User: The target is a predicted transcriptional regulator from Paenibacillus.

Target sequence: MGMTVIKTMGELIQDTRRALDITLTQLSEMSGIPKGTISKIEKGDVKRPEFETIRPLAMVLKIPLETLIDYYIETGLLINQQNTI

Starting antibody Fv, with heavy (HC) and light (LC) chains each numbered sequentially: VH: QVQLVQSGAEVKKPGASVKVSCKASGYDIRFVPMHWVRQAPGQGLEWMGYIHPIFRDTKYNEKFKGKATMTSDTSASTAYMELSSLRSDDTAVYYCARSIRPRQLPLAYWGQGTTVTVSS VL: DIVMTQSPSTLSASVGDRVTITCKASQSISKYLAWYQQKPGKAPKLLISDASKLQSGVPSRFSGSGSGTEFTLTISSLQPDDFATYFCQQALRPPLTFGQGTKLEIK

This is the structural model for those sequences.
Amino acid sequence: MGMTVIKTMGELIQDTRRALDITLTQLSEMSGIPKGTISKIEKGDVKRPEFETIRPLAMVLKIPLETLIDYYIETGLLINQQNTI
Amino acid sequence: QVQLVQSGAEVKKPGASVKVSCKASGYDIRFVPMHWVRQAPGQGLEWMGYIHPIFRDTKYNEKFKGKATMTSDTSASTAYMELSSLRSDDTAVYYCARSIRPRQLPLAYWGQGTTVTVSS
Amino acid sequence: DIVMTQSPSTLSASVGDRVTITCKASQSISKYLAWYQQKPGKAPKLLISDASKLQSGVPSRFSGSGSGTEFTLTISSLQPDDFATYFCQQALRPPLTFGQGTKLEIK
Repeated sequence: MGMTVIKTMGELIQDTRRALDITLTQLSEMSGIPKGTISKIEKGDVKRPEFETIRPLAMVLKIPLETLIDYYIETGLLINQQNTI
Repeated sequence: QVQLVQSGAEVKKPGASVKVSCKASGYDIRFVPMHWVRQAPGQGLEWMGYIHPIFRDTKYNEKFKGKATMTSDTSASTAYMELSSLRSDDTAVYYCARSIRPRQLPLAYWGQGTTVTVSS
Repeated sequence: DIVMTQSPSTLSASVGDRVTITCKASQSISKYLAWYQQKPGKAPKLLISDASKLQSGVPSRFSGSGSGTEFTLTISSLQPDDFATYFCQQALRPPLTFGQGTKLEIK
């Protein structure tokens, strides 16, 4: 893979949350996403989480949309050129 | 309008240290690695390493471990590279650079370079 | 470390010529190769990523090809602005490594 960081979208969310000193419970309350779902996403246990699930998490964490899209695309969570145009 | 602006040229004596700054604008530096590349006079390009602020991930080329220290101040949108125990063969232009996307390795945005001259 | 070897080291050519620069990797890097142009006193400029993907604003006379261990940069009709030094870089994994450079000089 031609990537500088092998970290996933889930790791981006987790490390950003931790850098902001936000707990899973707080992120769940602020985003409306169930705590268990957030935990699984962060650990990579949800292989293809839906973008509409990820987006509220990123909004709470103030992750810029451009960054979110880059990590989502780079981890293969969107249909790329071989599946869509 | 990603822009990287580096600190000015430095002339140092052997044994000194130097800290080069790279101020970024047009994006949030928390989420994108900042790479450092050196170019000795008349020579090619050497990758020194990167720092990824949010992941606290710093990766050094083994050649520069112990020589270079990379840090960042995200509130100032600035990355730093410090060179210690300078020798004459540390004379080079030092660039900060950023990839097209946060996880990619081709370097699309470059600072203007900082010339460090180490002479007796 | 993945060693990148460029050829030739120096290339003399005239405006209008077709020129080709070759880059070899010491092990397969798939398509993960970048090409840069550098003029004296300036930072490198990314021309091509992923072996063949032309960067925005780069003239269409530049093209790249190859995969695995052998790659080429081609300028189809050399212009005065193209006299510079060219570097390849493997973009598969750190440590990032560059070819030694090819200086393209006016004949």

All structures and outcomes here come from computation, not measurement. What does HC P102L do in the first round?

Advisor: It is predicted to be deleterious. Neither the starting design nor this CDR-H3 variant has a reliable pose, so contacts cannot explain why. The starting design remains the template.

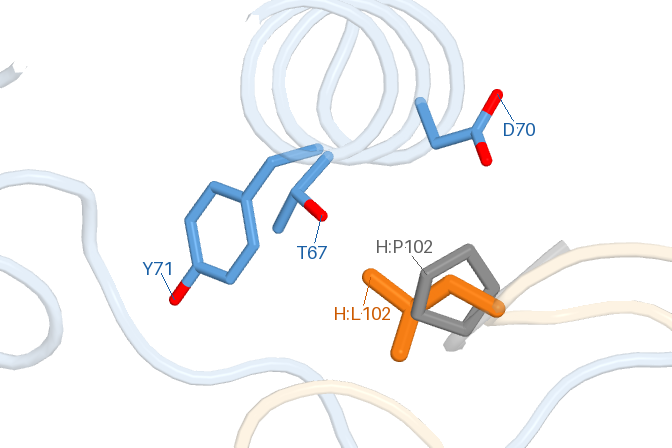
HC P102L near target Thr67, Asp70 and Tyr71, with the old side chain gray, the new one orange and target residues blue. Here and below, any dashes link polar atoms that lie close in one sampled model; the description keeps to bonds found in a majority of the models.

User: What about HC I100E, in the same loop?

Advisor: The prediction is neutral, and the template stays. Glutamate replaces a hydrophobic side chain with a charged one but finds no steady partner on the target.

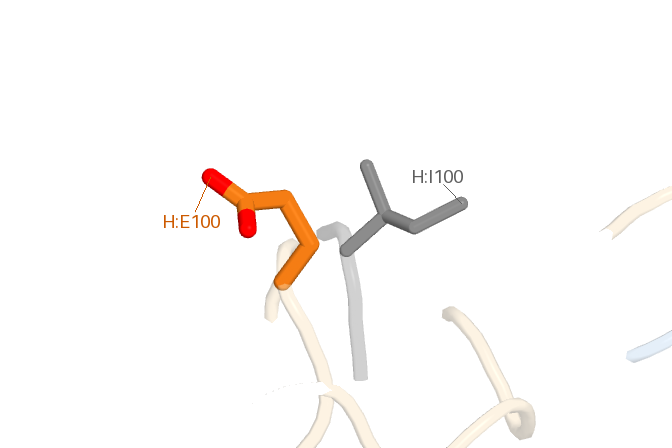
HC I100E, with no target residue close enough to draw.

User: And HC I54N/R103M?

Advisor: This pair is predicted to be deleterious. It makes CDR-H2 more polar and removes a positive charge from CDR-H3, but with the pose still uncertain, the cause is unclear.

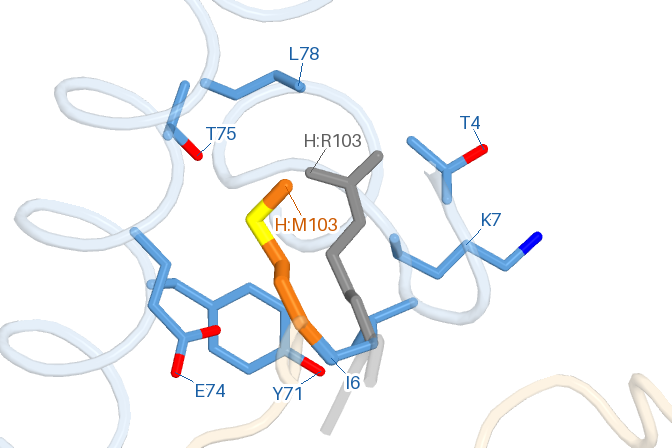
HC R103M near target Ile6, Lys7 and Glu74.

User: How does HC D28Y fare?

Advisor: It is predicted to be deleterious. Exchanging an acid for an aromatic ring in CDR-H1 yields no dependable pose to interpret.

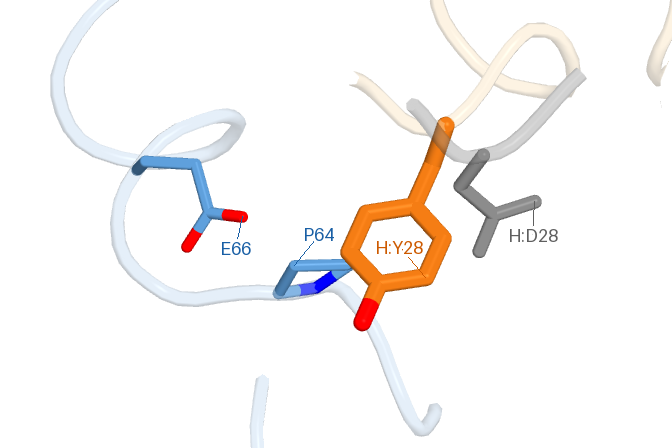
HC D28Y beside target Pro64 and Glu66.

User: What happens with HC V32Y/S99A?

Advisor: The pair is predicted to be beneficial and becomes the template. A credible pose now appears, with Tyr32 in CDR-H1 resting against target Thr67 and Asp70 and hydrogen bonding to both. Ala99 in CDR-H3 makes no consistent contact. Tyrosine offers reach and a hydroxyl that valine lacks, which may help, though neither substitution is tested alone.

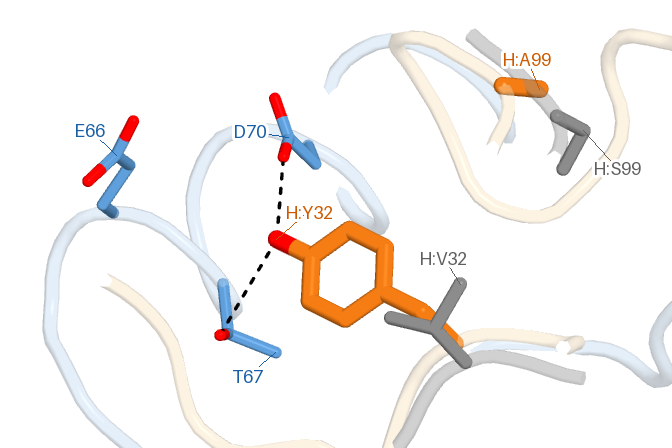
HC V32Y/S99A with target Glu66, Thr67 and Asp70.

User: What does HC R30V/Q104Y do to this template?

Advisor: It is predicted to be strongly deleterious. HC Arg30 only grazes target Lys62, and HC Gln104 brushes target Met3 and Glu74, yet more hydrophobic replacements leave no reliable pose. Such light contacts do not explain so large a loss.

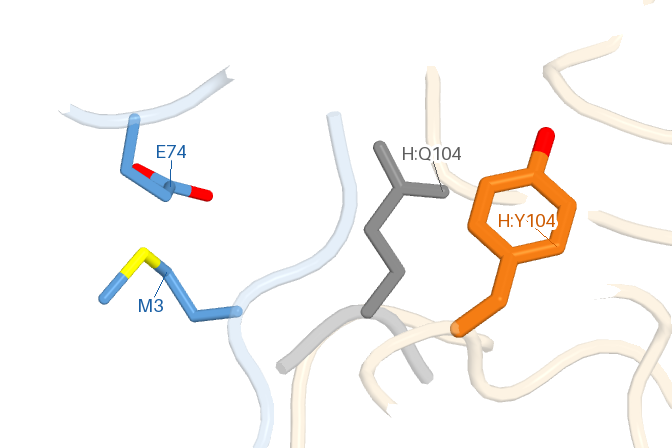
HC Q104Y near target Met3 and Glu74.

User: And HC H52K?

Advisor: A strongly deleterious effect is predicted. His52 in CDR-H2 hydrogen bonds to target Tyr71, and with lysine the pose becomes uncertain. A flexible, charged chain probably cannot reproduce the ring's bonding geometry.

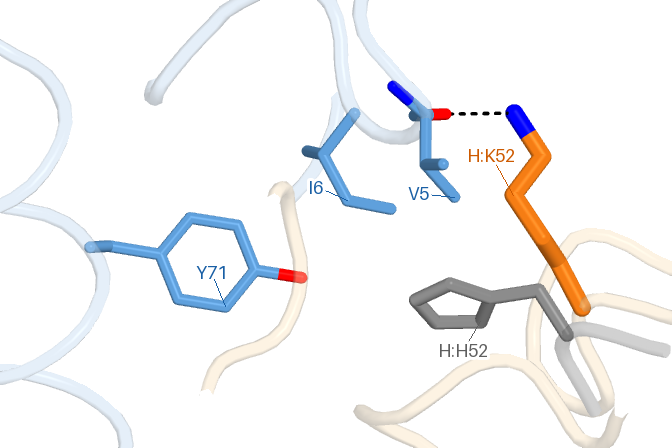
HC H52K near target Val5, Ile6 and Tyr71.

User: What about HC P33V?

Advisor: This too is predicted to be strongly deleterious. Pro33 in CDR-H1 only skims target Val5, but the valine variant cannot be placed confidently. Proline may matter for constraining the loop beside HC Tyr32.

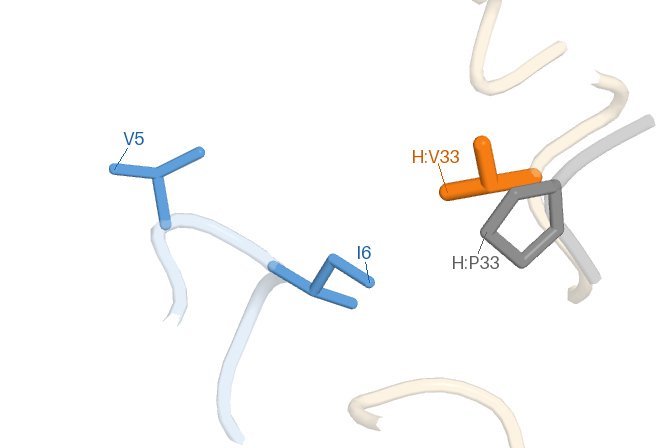
HC P33V beside target Val5 and Ile6.

User: How does HC D28W/Q104R compare?

Advisor: It is predicted to be deleterious. In the template, HC Asp28 lies against target Pro64, while HC Gln104 lightly meets target Met3 and Glu74. With a bulky indole and an added positive charge, no clear pose remains, and either could be responsible.

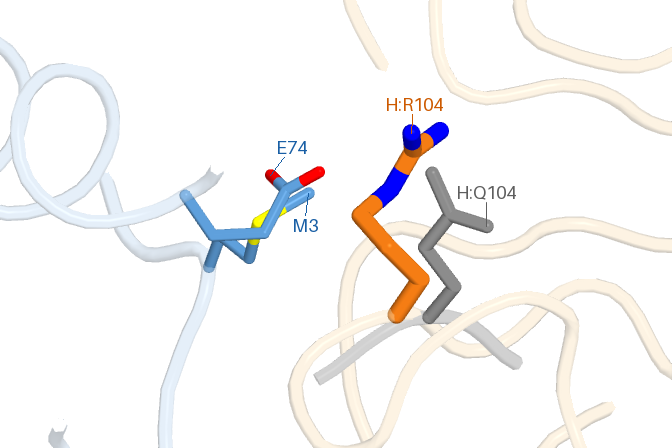
HC Q104R near target Met3 and Glu74.

User: And HC F55N/P102R?

Advisor: The prediction is strongly deleterious. HC Phe55 nestles against target Lys7, Glu11, Leu12 and Asp15, and HC Pro102 against target Asp70 and Tyr71. The variant lacks a dependable pose, plausibly because two nonpolar rings give way to polar side chains.

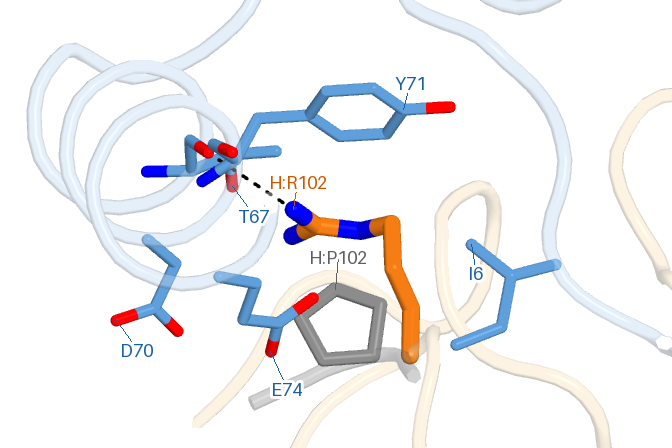
HC P102R among target Ile6, Asp70, Tyr71 and Glu74.

User: What does HC R101H/R103Y do?

Advisor: It is predicted to be deleterious. HC Arg101 forms a salt bridge with target Asp70 and leans on Glu74. HC Arg103 contacts target Ile6 and Glu74, bonding to the latter through its backbone. The variant's pose is uncertain. Mostly uncharged histidine would replace that salt bridge poorly, though its effect is not isolated.

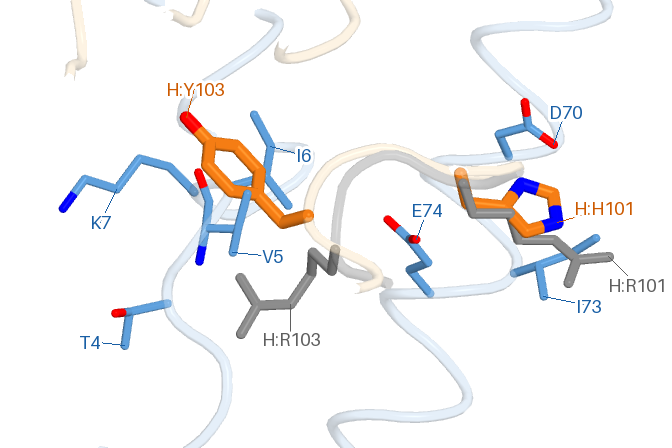
HC R101H/R103Y laid onto the template's pose, near target Ile6, Asp70 and Glu74.

User: What about HC P53S/D57E?

Advisor: These CDR-H2 substitutions are predicted to be beneficial, and both enter the template. Position 53 makes no steady contact before or after, while the longer Glu57 just reaches target Val5, which Asp57 does not.

The pose also shifts. HC His52 and Phe55 gain packing against target Val5. HC Tyr32 gains a hydrogen bond to target Glu66 but loses its bond to Asp70 and its packing against Thr67, and the HC Phe31 backbone loses its bond to target Tyr71. The benefit may come from this rearrangement and cannot be assigned to either substitution.

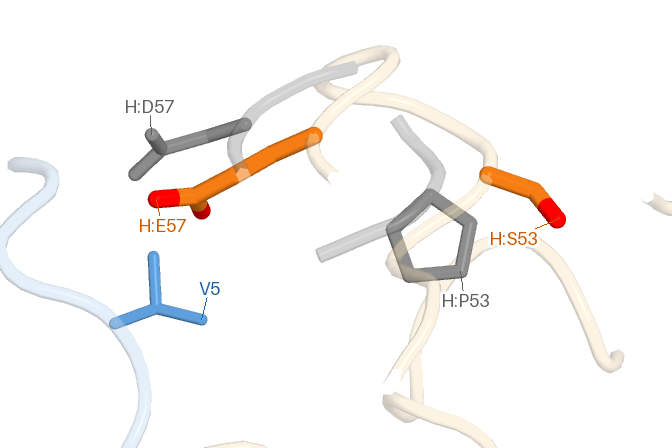
HC P53S/D57E with target Val5.

User: And HC R103N?

Advisor: It is predicted to be strongly beneficial and is carried forward. HC Arg103 spreads across target Met3, Asp70, Tyr71 and Glu74, with backbone-mediated hydrogen bonds to Thr4, Lys7 and Asp70. Asn103 instead sits against target Ile6, Lys7 and Glu74. It bonds to the Lys7 backbone, and to Glu74 through both its side chain and its backbone.

Elsewhere, HC Phe31 regains its bond to target Tyr71, and HC Tyr32 trades its bond to target Glu66 for bonding and packing with Thr67. HC Tyr50 lets go of target Thr4. The compact amide seems to fit this polar site while letting CDR-H1 settle back.

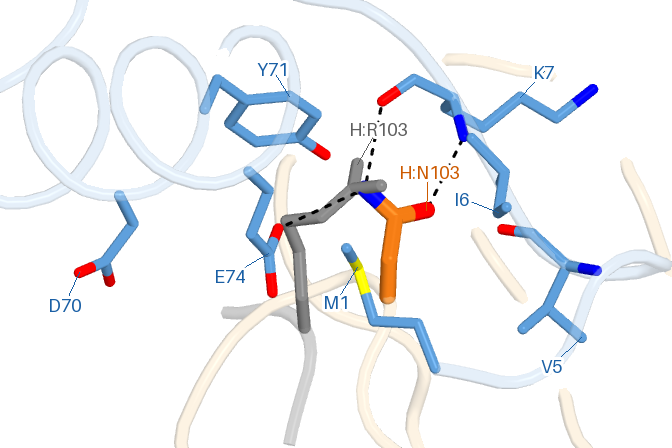
HC R103N among target Ile6, Lys7 and Glu74.

User: What about HC N103D at that position?

Advisor: It is predicted to be strongly deleterious. The asparagine's contacts vanish, and in a different pose HC Asp103 merely grazes target Met30, Met59 and Val60. Aspartate is similar in size, but its side chain cannot donate hydrogen bonds and probably repels target Glu74.

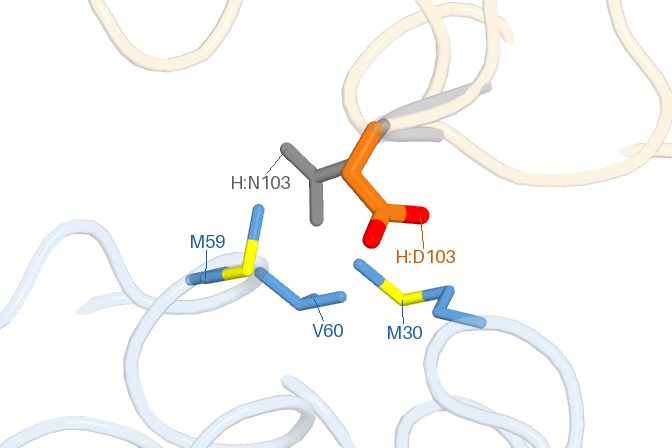
HC N103D with the template laid onto the new pose, near target Met30, Met59 and Val60.

User: How does HC Y50Q fare?

Advisor: It is predicted to be neutral, so the template keeps tyrosine. Tyr50 in CDR-H2 now only brushes target Val5, and glutamine makes no lasting contact, suggesting that little depends on this ring.

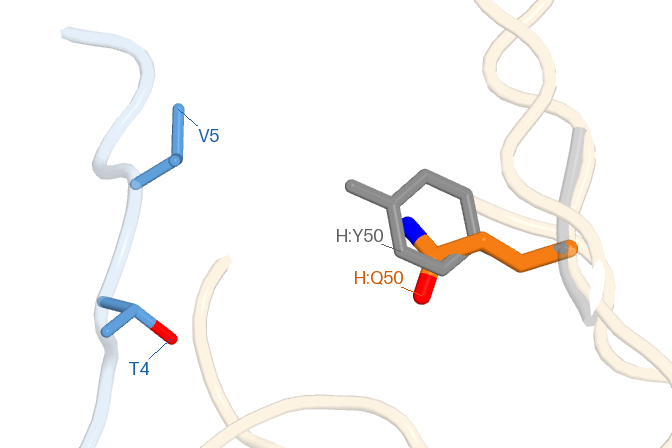
HC Y50Q near target Thr4 and Val5.

User: And HC I100R/N103R?

Advisor: The combination is predicted to be strongly deleterious. Either residue at HC position 100 only skims target Asp70. HC Arg103 rests against target Met3, Ile6 and Glu74 without the asparagine's hydrogen bonds, and HC Glu57 loses the salt bridge it makes to target Lys7 in the template. This fits the earlier preference for asparagine, although Arg100 may contribute.

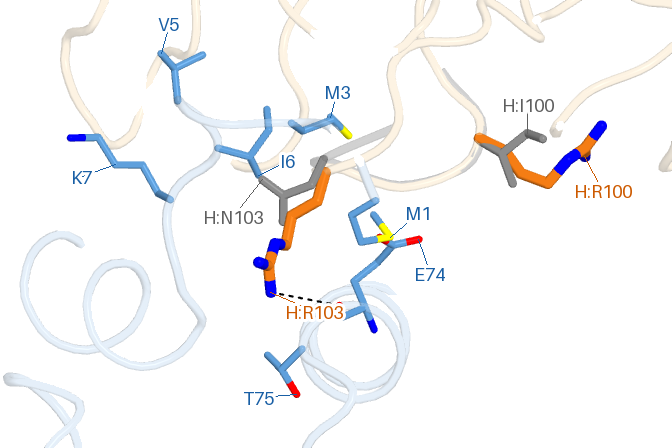
HC I100R/N103R with target Met3, Ile6, Lys7 and Glu74.

User: What does HC F31R do?

Advisor: A strongly deleterious result is predicted. Phe31 in CDR-H1 fits against target Leu12, Thr16, Ile63, Pro64 and Thr67, with its backbone bonded to Tyr71. Arginine leaves no reliable pose, probably because this largely nonpolar patch accommodates charge poorly.

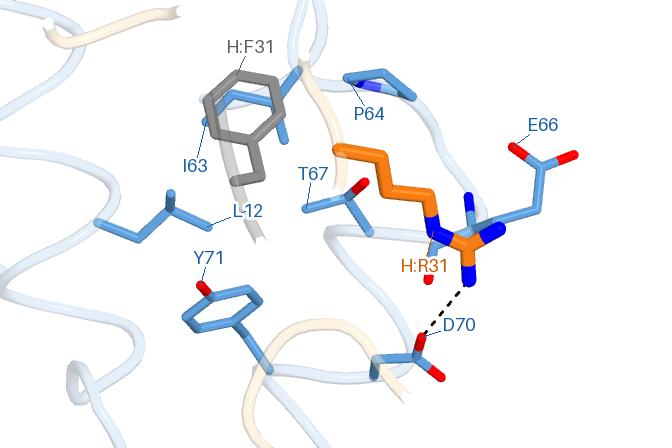
HC F31R among target Leu12, Ile63, Pro64 and Thr67.

User: And HC P102R/Q104K?

Advisor: This is predicted to be strongly deleterious. HC Pro102 lies against target Asp70 and Tyr71, HC Gln104 just reaches target Glu74, and replacing both leaves the pose uncertain. Every variant lacking Pro102 fares worse, suggesting that its compact ring matters, though this round does not separate the two substitutions.

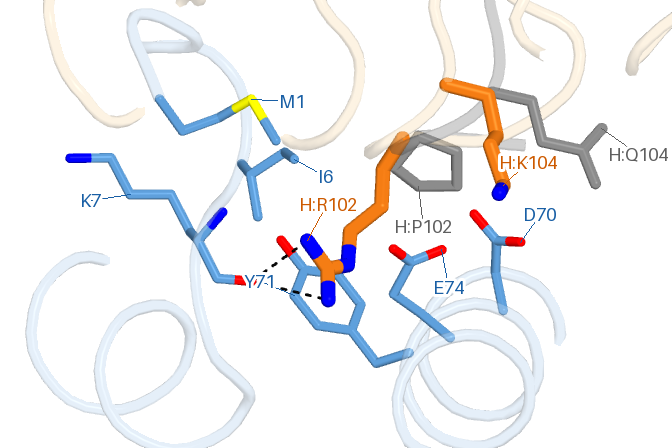
HC P102R/Q104K near target Asp70, Tyr71 and Glu74.

User: Which design is best overall?

Advisor: The one carrying HC V32Y/P53S/D57E/S99A/R103N, with LC unchanged. It is predicted to be far better than the start and has a confidently modelled interface.

Final sequence: VH: QVQLVQSGAEVKKPGASVKVSCKASGYDIRFYPMHWVRQAPGQGLEWMGYIHSIFRETKYNEKFKGKATMTSDTSASTAYMELSSLRSDDTAVYYCARAIRPNQLPLAYWGQGTTVTVSS VL: DIVMTQSPSTLSASVGDRVTITCKASQSISKYLAWYQQKPGKAPKLLISDASKLQSGVPSRFSGSGSGTEFTLTISSLQPDDFATYFCQQALRPPLTFGQGTKLEIK

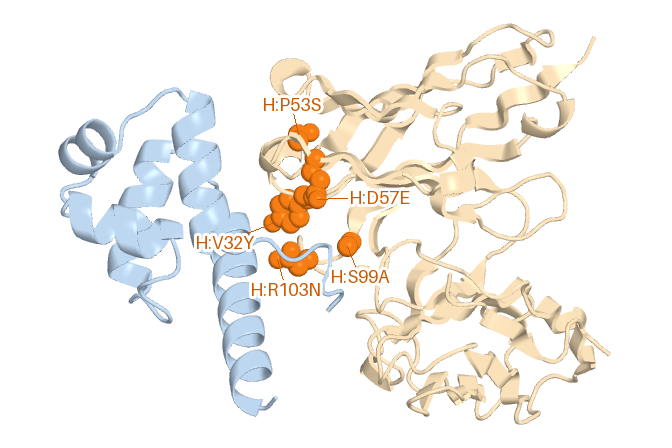
The final complex, with the target pale blue, the binder pale orange and side chains that differ from the start as orange spheres.

User: What does this target want from a binder?

Advisor: The predictions favor aromatic packing by HC Phe31 and Phe55 around target Leu12, with HC Ile54 against target Thr16. Along the target helix from Thr67 to Glu74, they favor well-placed polar partners: HC Tyr32 for Thr67 and Asp70, HC His52 for Tyr71, and positively charged HC Arg101 for Asp70. The clearest single gain is a small, neutral amide at HC position 103, linking target Glu74 and the Lys7 backbone. Acidic HC Glu57 pairs with target Lys7, while LC Tyr32 and Pro94, both untested, touch target Met1 and Val5 respectively.

The predictions also favor keeping HC Pro33 and Pro102, and avoiding arginine at HC position 31, lysine at 52, and aspartate or arginine at 103. Although the target helix is acidic, every round that adds a lysine or arginine fares worse, so shape and hydrogen bond geometry appear to matter more than extra positive charge.